# Designing a minibinder for a Mycoplasmopsis synoviae DUF402 protein

The target is a DUF402 domain-containing protein from Mycoplasmopsis synoviae, or possibly one domain of it: MKGIMAAIINKPSWNQAKVNSKVTIQAYKYDGSLYRKWKNASIILNNSRHIVFYLKNTKVYNEGKTSYSWLYRHDAIWFMPKDSFYNCIISFDDTGLLYYINVASKPYFEENVLKFIDFDLDIKHSSKKHLQIVDRMEFKTNFKKMKYPEKLKDIIYKEIHNIFLNYNEYKYFFSGRVLNYYVELLKKQGYISEFQAKRLRQIIKDDFVSEEDQYLKNL

The starting design is a 66-residue minibinder: MSEKQRKMYRNIVQLFNVGQDIVKSSGGPKGLTKELLRDLRDLVSKFDDPRMRKYKRIIDKMLEEL

The two are predicted to dock like this:
Amino acid sequence: MKGIMAAIINKPSWNQAKVNSKVTIQAYKYDGSLYRKWKNASIILNNSRHIVFYLKNTKVYNEGKTSYSWLYRHDAIWFMPKDSFYNCIISFDDTGLLYYINVASKPYFEENVLKFIDFDLDIKHSSKKHLQIVDRMEFKTNFKKMKYPEKLKDIIYKEIHNIFLNYNEYKYFFSGRVLNYYVELLKKQGYISEFQAKRLRQIIKDDFVSEEDQYLKNL
Amino acid sequence: MSEKQRKMYRNIVQLFNVGQDIVKSSGGPKGLTKELLRDLRDLVSKFDDPRMRKYKRIIDKMLEEL
């Protein structure tokens, strides 16, 4: 933890994270060990609120005791708010949107690498659109083993609550309008054709129109 | 219950479970602030079934210990 925590505490320079550049994303555990790496993520937006990536056919490396890699074929948009303790990959699957939220440190960018510390807890779509917290046992184990500071517990708890509020209110990356904006950005930047953009917009429409209809009908 | 209420209920159960994990790993309720415990109490109080009433009692005990 000491080396990566020191890098996170040191003020990062976001000026080097240029839109349309390809970067490596690295997730670390609190003890400083590299846990997972994504190669060739494309920066599609970088502003004061967040940095956002596009992924397609991304090679992902697991860096534990048994190292392996796989090819992640989905179109995905990765939102990394700069002042929050989470980041979210939204993958476009034929069955709908798949959300994978890492409970994590604020991101740090240095020398073409985006880094964050993974805090074990993940929040995922489990069955047909409700979010589920997973890996609570890993969090409990690592909290003791890696000696997480007590202040971190309050931060993680509060961030999970905020994620659920945004989910219930269709805010941020839970908003179909927000996701459609980024699909159009991908098209304007040349990452996807109009044909592919139409497919992604249809996935969003099917996923969010149904959810919004159910929400409104229950009011 | 509406679908929105069912989603909120499920999320509150999960949040309570994380809160309990934190309290147990800290050796007591000092692992969460009074502010966070009061916020959680407000959430569980939106429902009046036996489970949420039990959660509320647990949270009230935690607040008394702080």
């Amino acid at each position: 933890m000491k080396g990566i925590m020191a890098a996170i505490i040191n003020k990062p320079s976001w000026n080097q994270a240029k839109v349309n550049s390809k970067v490596t994303i690295q997730a670390y555990k609190y003890d400083g060990s590299l846990y997972r790496k994504w190669k060739n993520a494309s920066i599609i937006l970088n502003n004061s609120r967040h940095i956002v990536f596009y992924l397609k056919n991304t090679k992902v490396y697991n860096e534990g005791k048994t190292s392996y890699s796989w090819l992640y074929r989905h179109d995905a948009i990765w939102f990394m708010p700069k002042d929050s303790f989470y980041n979210c990959i939204i993958s476009f699957d034929d069955t709908g949107l798949l959300y994978y939220i890492n409970v994590a440190s604020k991101p740090y960018f240095e020398e073409n690498v985006l880094k964050f510390i993974d805090f074990d807890l993940d929040i995922k779509h489990s069955s047909k659109k409700h979010l589920q917290i997973v890996d609570r046992m890993e969090f409990k184990t690592n909290f003791k083993k890696m000696k997480y500071p007590e202040k971190l517990k309050d931060i993680i708890y509060k961030e999970i609550h905020n994620i659920f509020l945004n989910y219930n209110e269709y805010k941020y990356f839970f908003s179909g309008r927000v996701l459609n904006y980024y699909v159009e950005l991908l098209k304007k930047q040349g990452y996807i054709s109009e044909f592919q953009a139409k497919r992604l917009r249809q996935i969003i429409k099917d996923d969010f129109v149904s959810e919004e209809d159910q929400y409104l009908k229950n009011l | 219950m509406s679908e929105k209420q069912r989603k909120m209920y499920r999320n509150i159960v999960q949040l309570f479970n994380v809160g309990q994990d934190i309290v147990k790993s800290s050796g007591g309720p000092k692992g969460l602030t009074k502010e966070l415990l009061r916020d959680l109490r407000d959430l569980v109080s939106k429902f009046d079934d036996p489970r949420m009433r039990k959660y509320k009692r647990i949270i009230d005990k935690m607040l008394e210990e702080l």

The site centers on a target helix that presents the largely nonpolar Y157, I160 and F164 alongside H161, with the charged E150, K153, D154 and K158 toward one end and Y167 and N168 at the other. Nearby run target residues H130 to I133, followed by the positive R136 and K140. The binder's first helix makes most of the starting contacts, and its second helix contributes L36.

None of these binders has been made or assayed, so all structures and outcomes are computed. Each candidate adds substitutions to the best design so far and is compared with it.

1. L15->D, in the first helix, ranks worse than the starting design. The leucine nestles against target Y157, I160 and H161, whereas the aspartate version cannot be placed reliably on the target. Burying a short, charged side chain on this mostly nonpolar surface is probably costly.

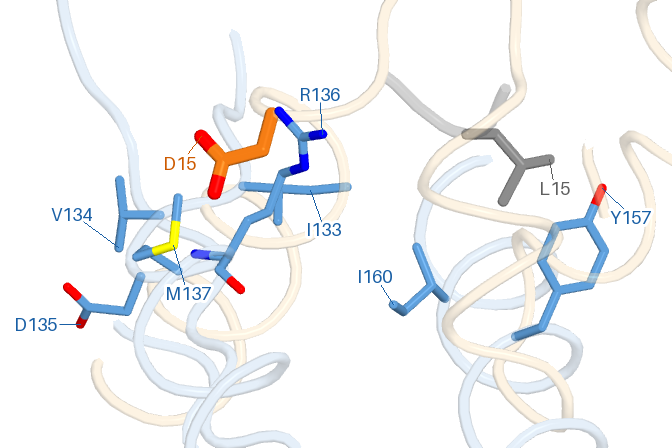
L15->D overlaid on the earlier pose near target I133, Y157 and I160, with the old side chain gray, the new one orange and target residues blue. The close-ups each come from a single predicted structure, whose polar contacts are dashed; the description keeps to bonds found in a majority of the models.

2. K4->R/N17->E/L36->H scores far above the start and becomes the best design so far. In the first helix, position 4 trades contact with target Y215 for a salt bridge to E169, and position 17 replaces a backbone hydrogen bond and packing at target R136 with a salt bridge. In the second helix, H36 keeps leucine's contacts with target D154, Y157 and K158 while adding a hydrogen bond to D154. Binder S26 loses its bond to target E150. Better polar pairing plausibly explains the gain, but no single substitution can be credited.

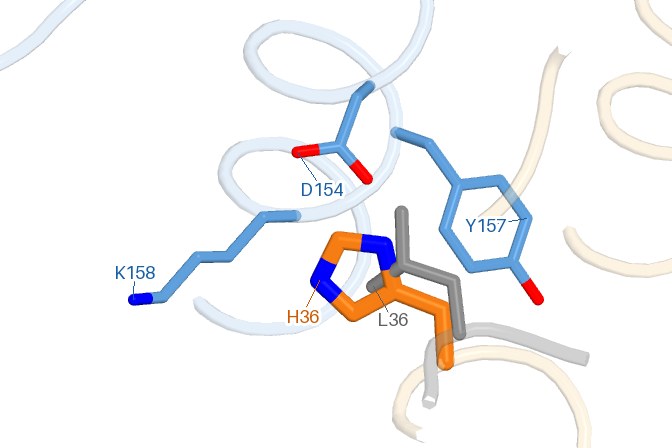
L36->H beside target D154, Y157 and K158.

3. L40->M is computed to be unfavorable. Both side chains only graze target Y157 from the second helix, so the contacts do not explain the drop.

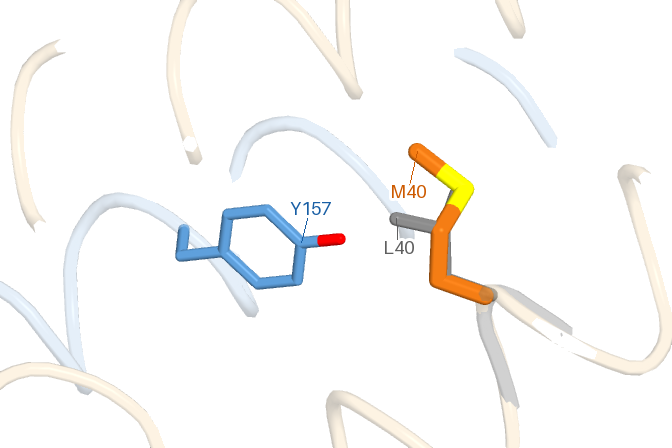
L40->M with target Y157.

4. R4->E/R10->F/E17->M gives a much poorer predicted binder, with no dependable placement. It reverses the charge facing target E169, removes the charge paired with target R136, and puts an aromatic ring where arginine rests against target H130. Any of these could contribute.

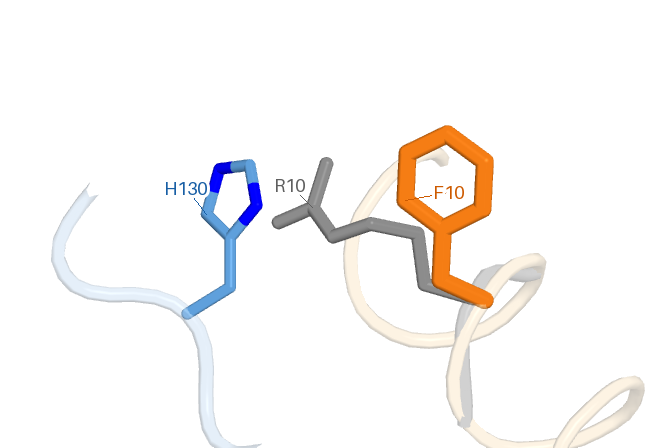
R10->F overlaid on the earlier pose beside target H130.

5. Q14->I ranks far worse. From the first helix, glutamine hydrogen-bonds to the backbone of target L131 and I133 and lies against Q132, I133 and F164. Isoleucine's side chain cannot make those bonds, a likely reason why the binding arrangement becomes uncertain.

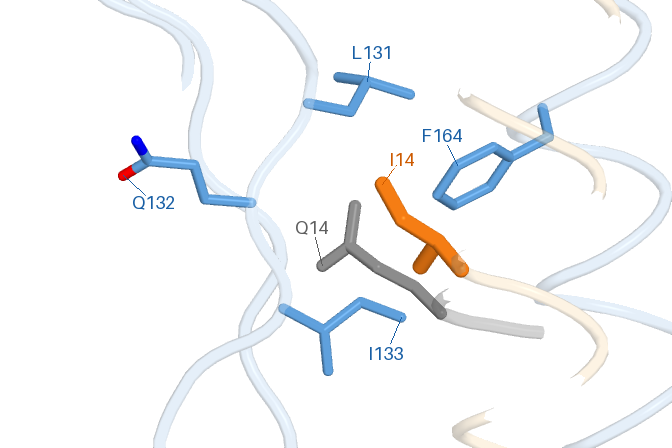
Q14->I among target L131, Q132, I133 and F164.

6. With K7->R, the design is predicted to bind more tightly, and the substitution is carried forward. Lysine, early in the first helix, already touches target Y167 and N168 and hydrogen-bonds to Y170. Arginine keeps these interactions and adds packing against Y170, a hydrogen bond to the N168 backbone and a salt bridge to target D213. Binder R4 also pairs with target E212. Arginine's broad, flat tip seems well suited to this mix of aromatic rings and hydrogen-bond acceptors.

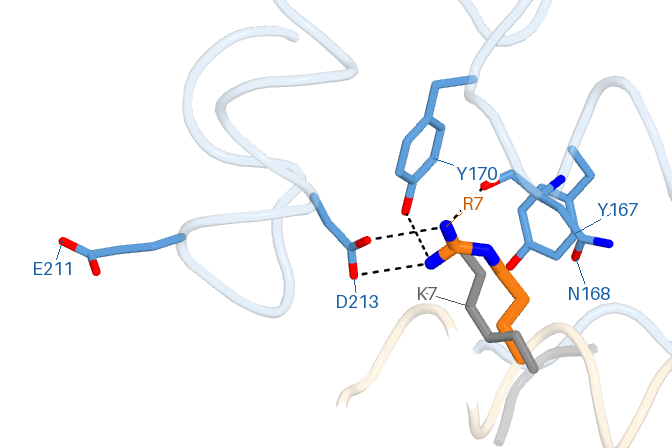
K7->R with target Y167, N168, Y170 and D213.

7. V18->L leaves the ranking essentially unchanged, so valine stays. This first-helix position keeps touching target I160 but exchanges I133 for Y157. Binder L15 gains contact with target F164, and binder S25 a backbone hydrogen bond to target K153, while the salt bridges to target E212 and D213 disappear. The gains and losses may simply cancel.

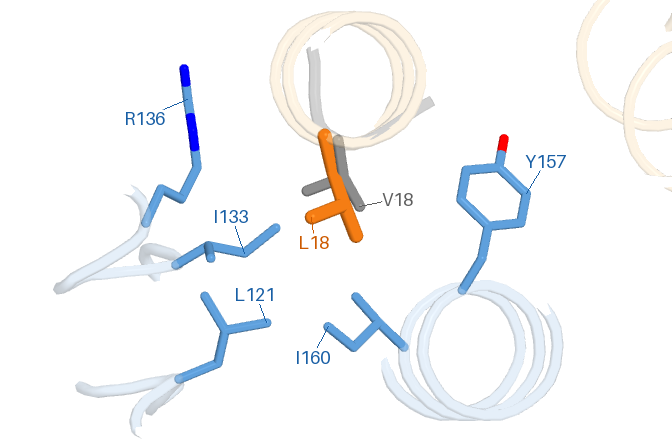
V18->L near target I133, Y157 and I160.

8. R7->L/Q14->M/D39->E scores far below the best design so far, and no trustworthy complex emerges. Positions 7 and 14 both lose their hydrogen-bonding groups, while the second-helix acid beside target H161 grows longer. The loss of Q14 is a reasonable suspect given candidate 5, though the effects cannot be separated here.

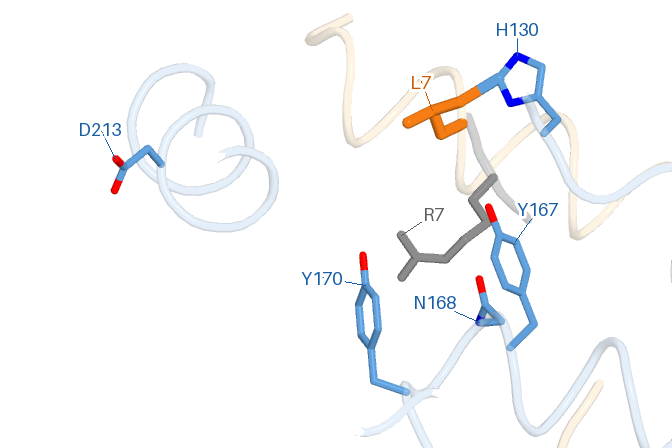
R7->L with target Y167, N168, Y170 and D213.

9. R7->M is computed to be strongly unfavorable. Methionine retains only the contact with target Y167, giving up N168, Y170 and D213, and binder R4 loses its bridge to target E212. A long side chain without a polar tip is apparently not enough.

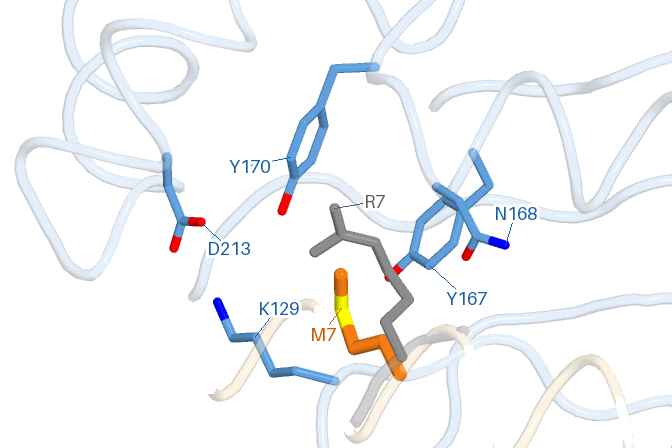
R7->M near target Y167, N168, Y170 and D213.

10. The R7->E candidate is predicted to bind more weakly. Glutamate touches and hydrogen-bonds to target Y167 but loses arginine's other partners, while binder R4 switches from target E212 to Y170. These replacement contacts may explain why reversing the charge costs less than methionine does.

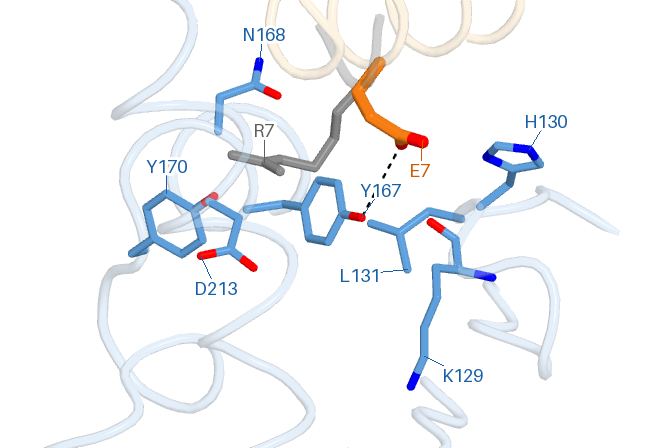
R7->E alongside target Y167, N168, Y170 and D213.

11. I22->D ranks far worse and leaves the binder's position unresolved. Isoleucine, late in the first helix, leans on target K153 and Y157. An acid might seem a natural partner for lysine, but this spot probably calls for nonpolar contact with the lysine's carbon chain and the tyrosine ring.

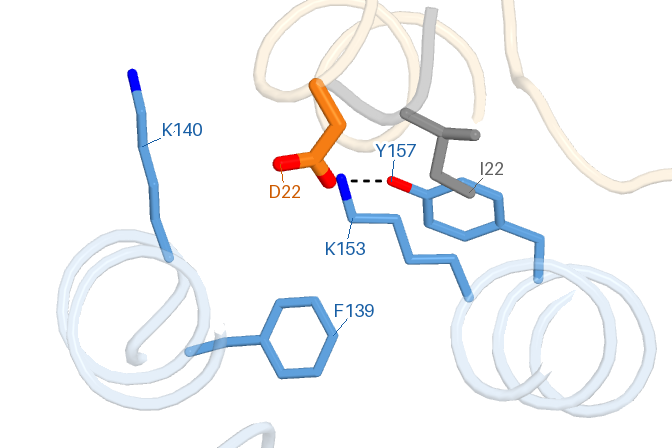
I22->D with target F139, K140, K153 and Y157.

12. S25->Q scores below the best design so far. Serine, near the end of the first helix, hydrogen-bonds to target K153, while the longer glutamine instead reaches target K140 and bonds to its backbone. Binder R7 also loses its bridge to target D213. New contacts from binder E17 and L43, to target R136 and H161 respectively, do not appear to compensate.

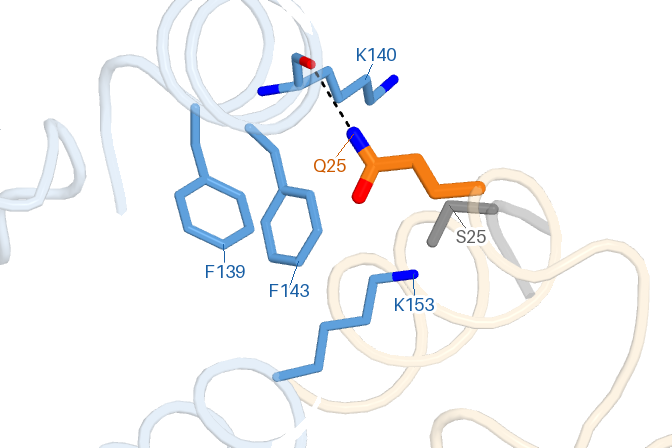
S25->Q near target K140, F143 and K153.

13. L43->F makes a much poorer predicted binder. Leucine on the second helix only brushes target H161 and L165, and phenylalanine only brushes H161. Binder D39 loses its contact with H161, and binder E17 gains a backbone hydrogen bond to target R136. These small changes do not account for so large a drop.

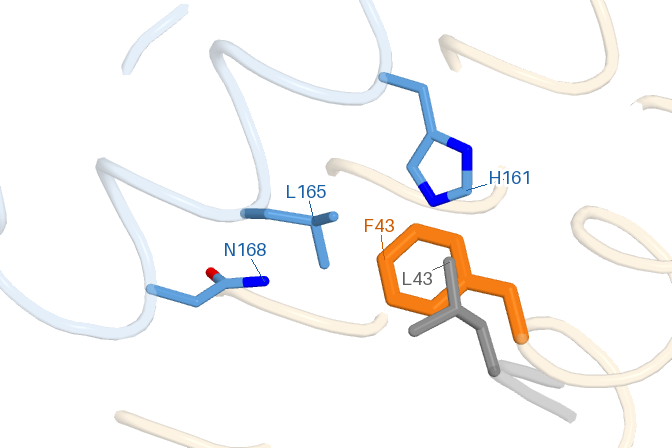
L43->F beside target H161, L165 and N168.

14. D39->E on its own ranks better and is kept. Aspartate rests against target H161, whereas glutamate, one carbon longer, forms a salt bridge with target K158. Binder S26 regains its hydrogen bond to target E150, and binder loop residue T33 bonds to target D154. These gains seem to outweigh lost contacts with target E212, N168 and Q132. The same substitution is part of candidate 8, showing how a combination can hide a useful change.

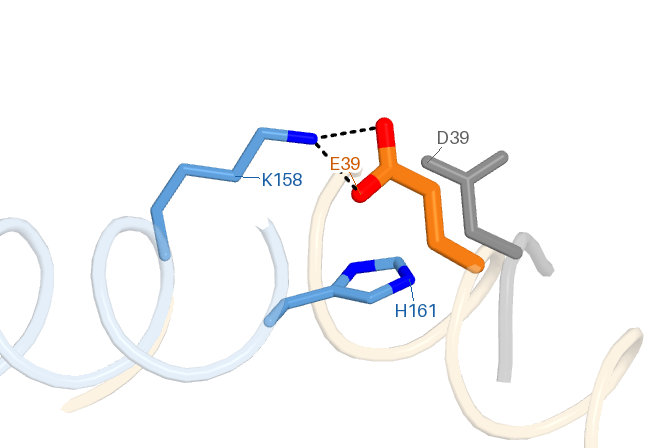
D39->E with target K158 and H161.

15. R7->M/S25->E/S26->Q is computed to be highly unfavorable, with no reliable docked arrangement. It removes the arginine that bonds to target Y167 and Y170, along with the small serines serving target E150 and K153. R7->M is already costly alone, so the serine substitutions cannot be judged from this result.

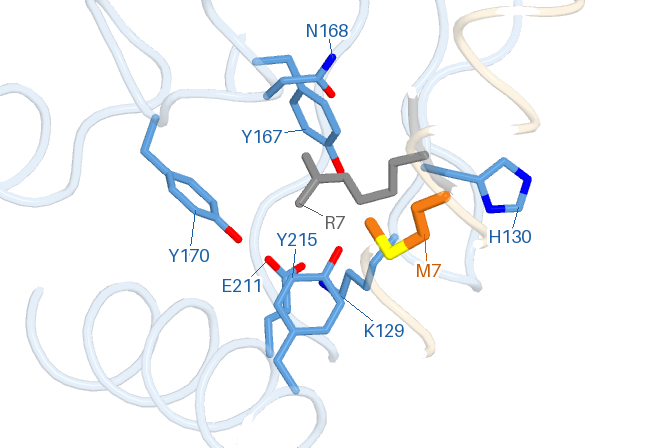
R7->M with target Y167, N168 and Y170.

16. With Q14->T/L15->E/S25->M, the design is predicted to bind far more weakly. The binder shifts on the target. Its T14 touches target F164 but lacks glutamine's backbone bonds, its E15 hydrogen-bonds to target H161 but leaves Y157, I160 and F164, and its M25 meets target K140 instead of K153. The salt bridge from binder E17 to target R136 is among the other losses. Disturbing several anchors at once probably lets the helix slide.

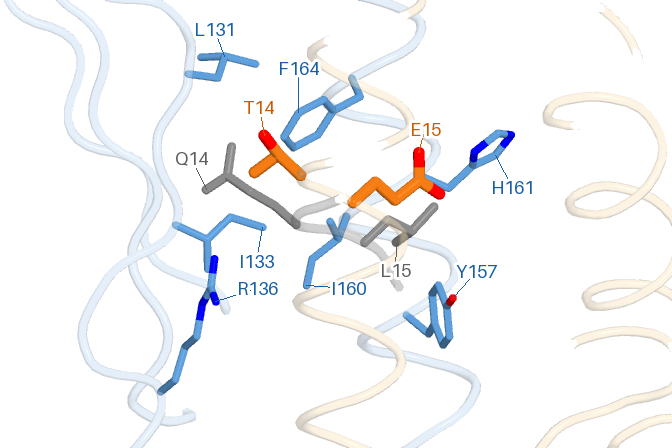
Q14->T/L15->E among target L131, I133, Y157, I160, H161 and F164.

17. R10->P/D21->K/I22->V scores far below the best design so far, and its placement is uncertain. Proline removes a hydrogen bond to target H130 and may distort the first helix. Lysine puts a positive charge where aspartate pairs with target R136 and K140, and valine offers less bulk to target K153 and Y157. Each is a plausible liability, but none is isolated.

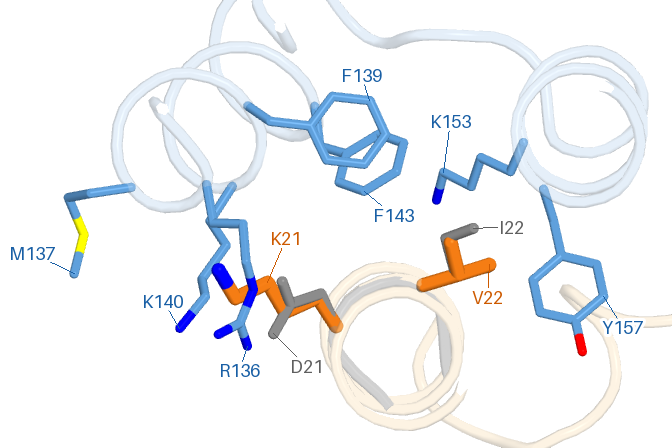
D21->K/I22->V overlaid on the earlier pose near target R136, K140, K153 and Y157.

The best design overall is candidate 14, which carries K4->R/K7->R/N17->E/L36->H/D39->E. It ranks far better than the start, and its interface is predicted with confidence.

Its sequence is: MSERQRRMYRNIVQLFEVGQDIVKSSGGPKGLTKEHLRELRDLVSKFDDPRMRKYKRIIDKMLEEL

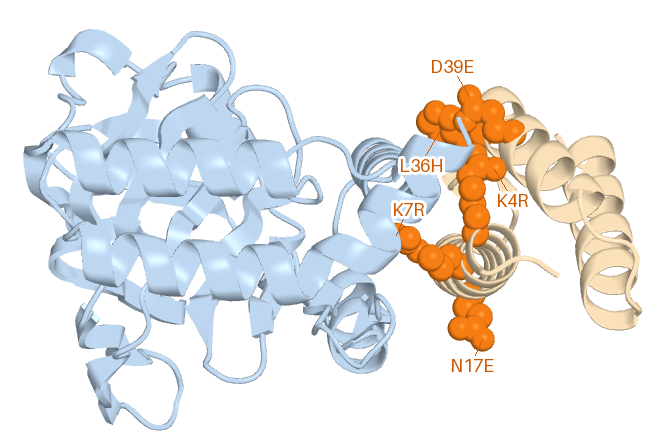
The final complex, with the target pale blue, the binder pale orange and side chains that differ from the start shown as orange spheres.

The predictions favor a first helix with a nonpolar center and well-matched polar groups around it. Binder L15, V18 and I22 cover the target surface around I133, Y157, I160 and F164, with leucine also tolerated at 18. Glutamine at 14 bonds to the target backbone at L131 and I133, and arginine at 7 is the best of the residues tried against target Y167 and Y170.

Around that center, the favored design places acids at 17 and 21 opposite target R136 and K140, and serines at 25 and 26 beside target K153 and E150. On the second helix, it has histidine at 36 beside target D154 and glutamate at 39 reaching target K158. Of these, only positions 25 and 39 are supported by single substitutions.

The predictions argue against aspartate at 15 or 22, nonpolar replacements at 7 or 14, and glutamine at 25. They also favor keeping leucine over methionine at 40 and over phenylalanine at 43, even though those positions make little contact with the target.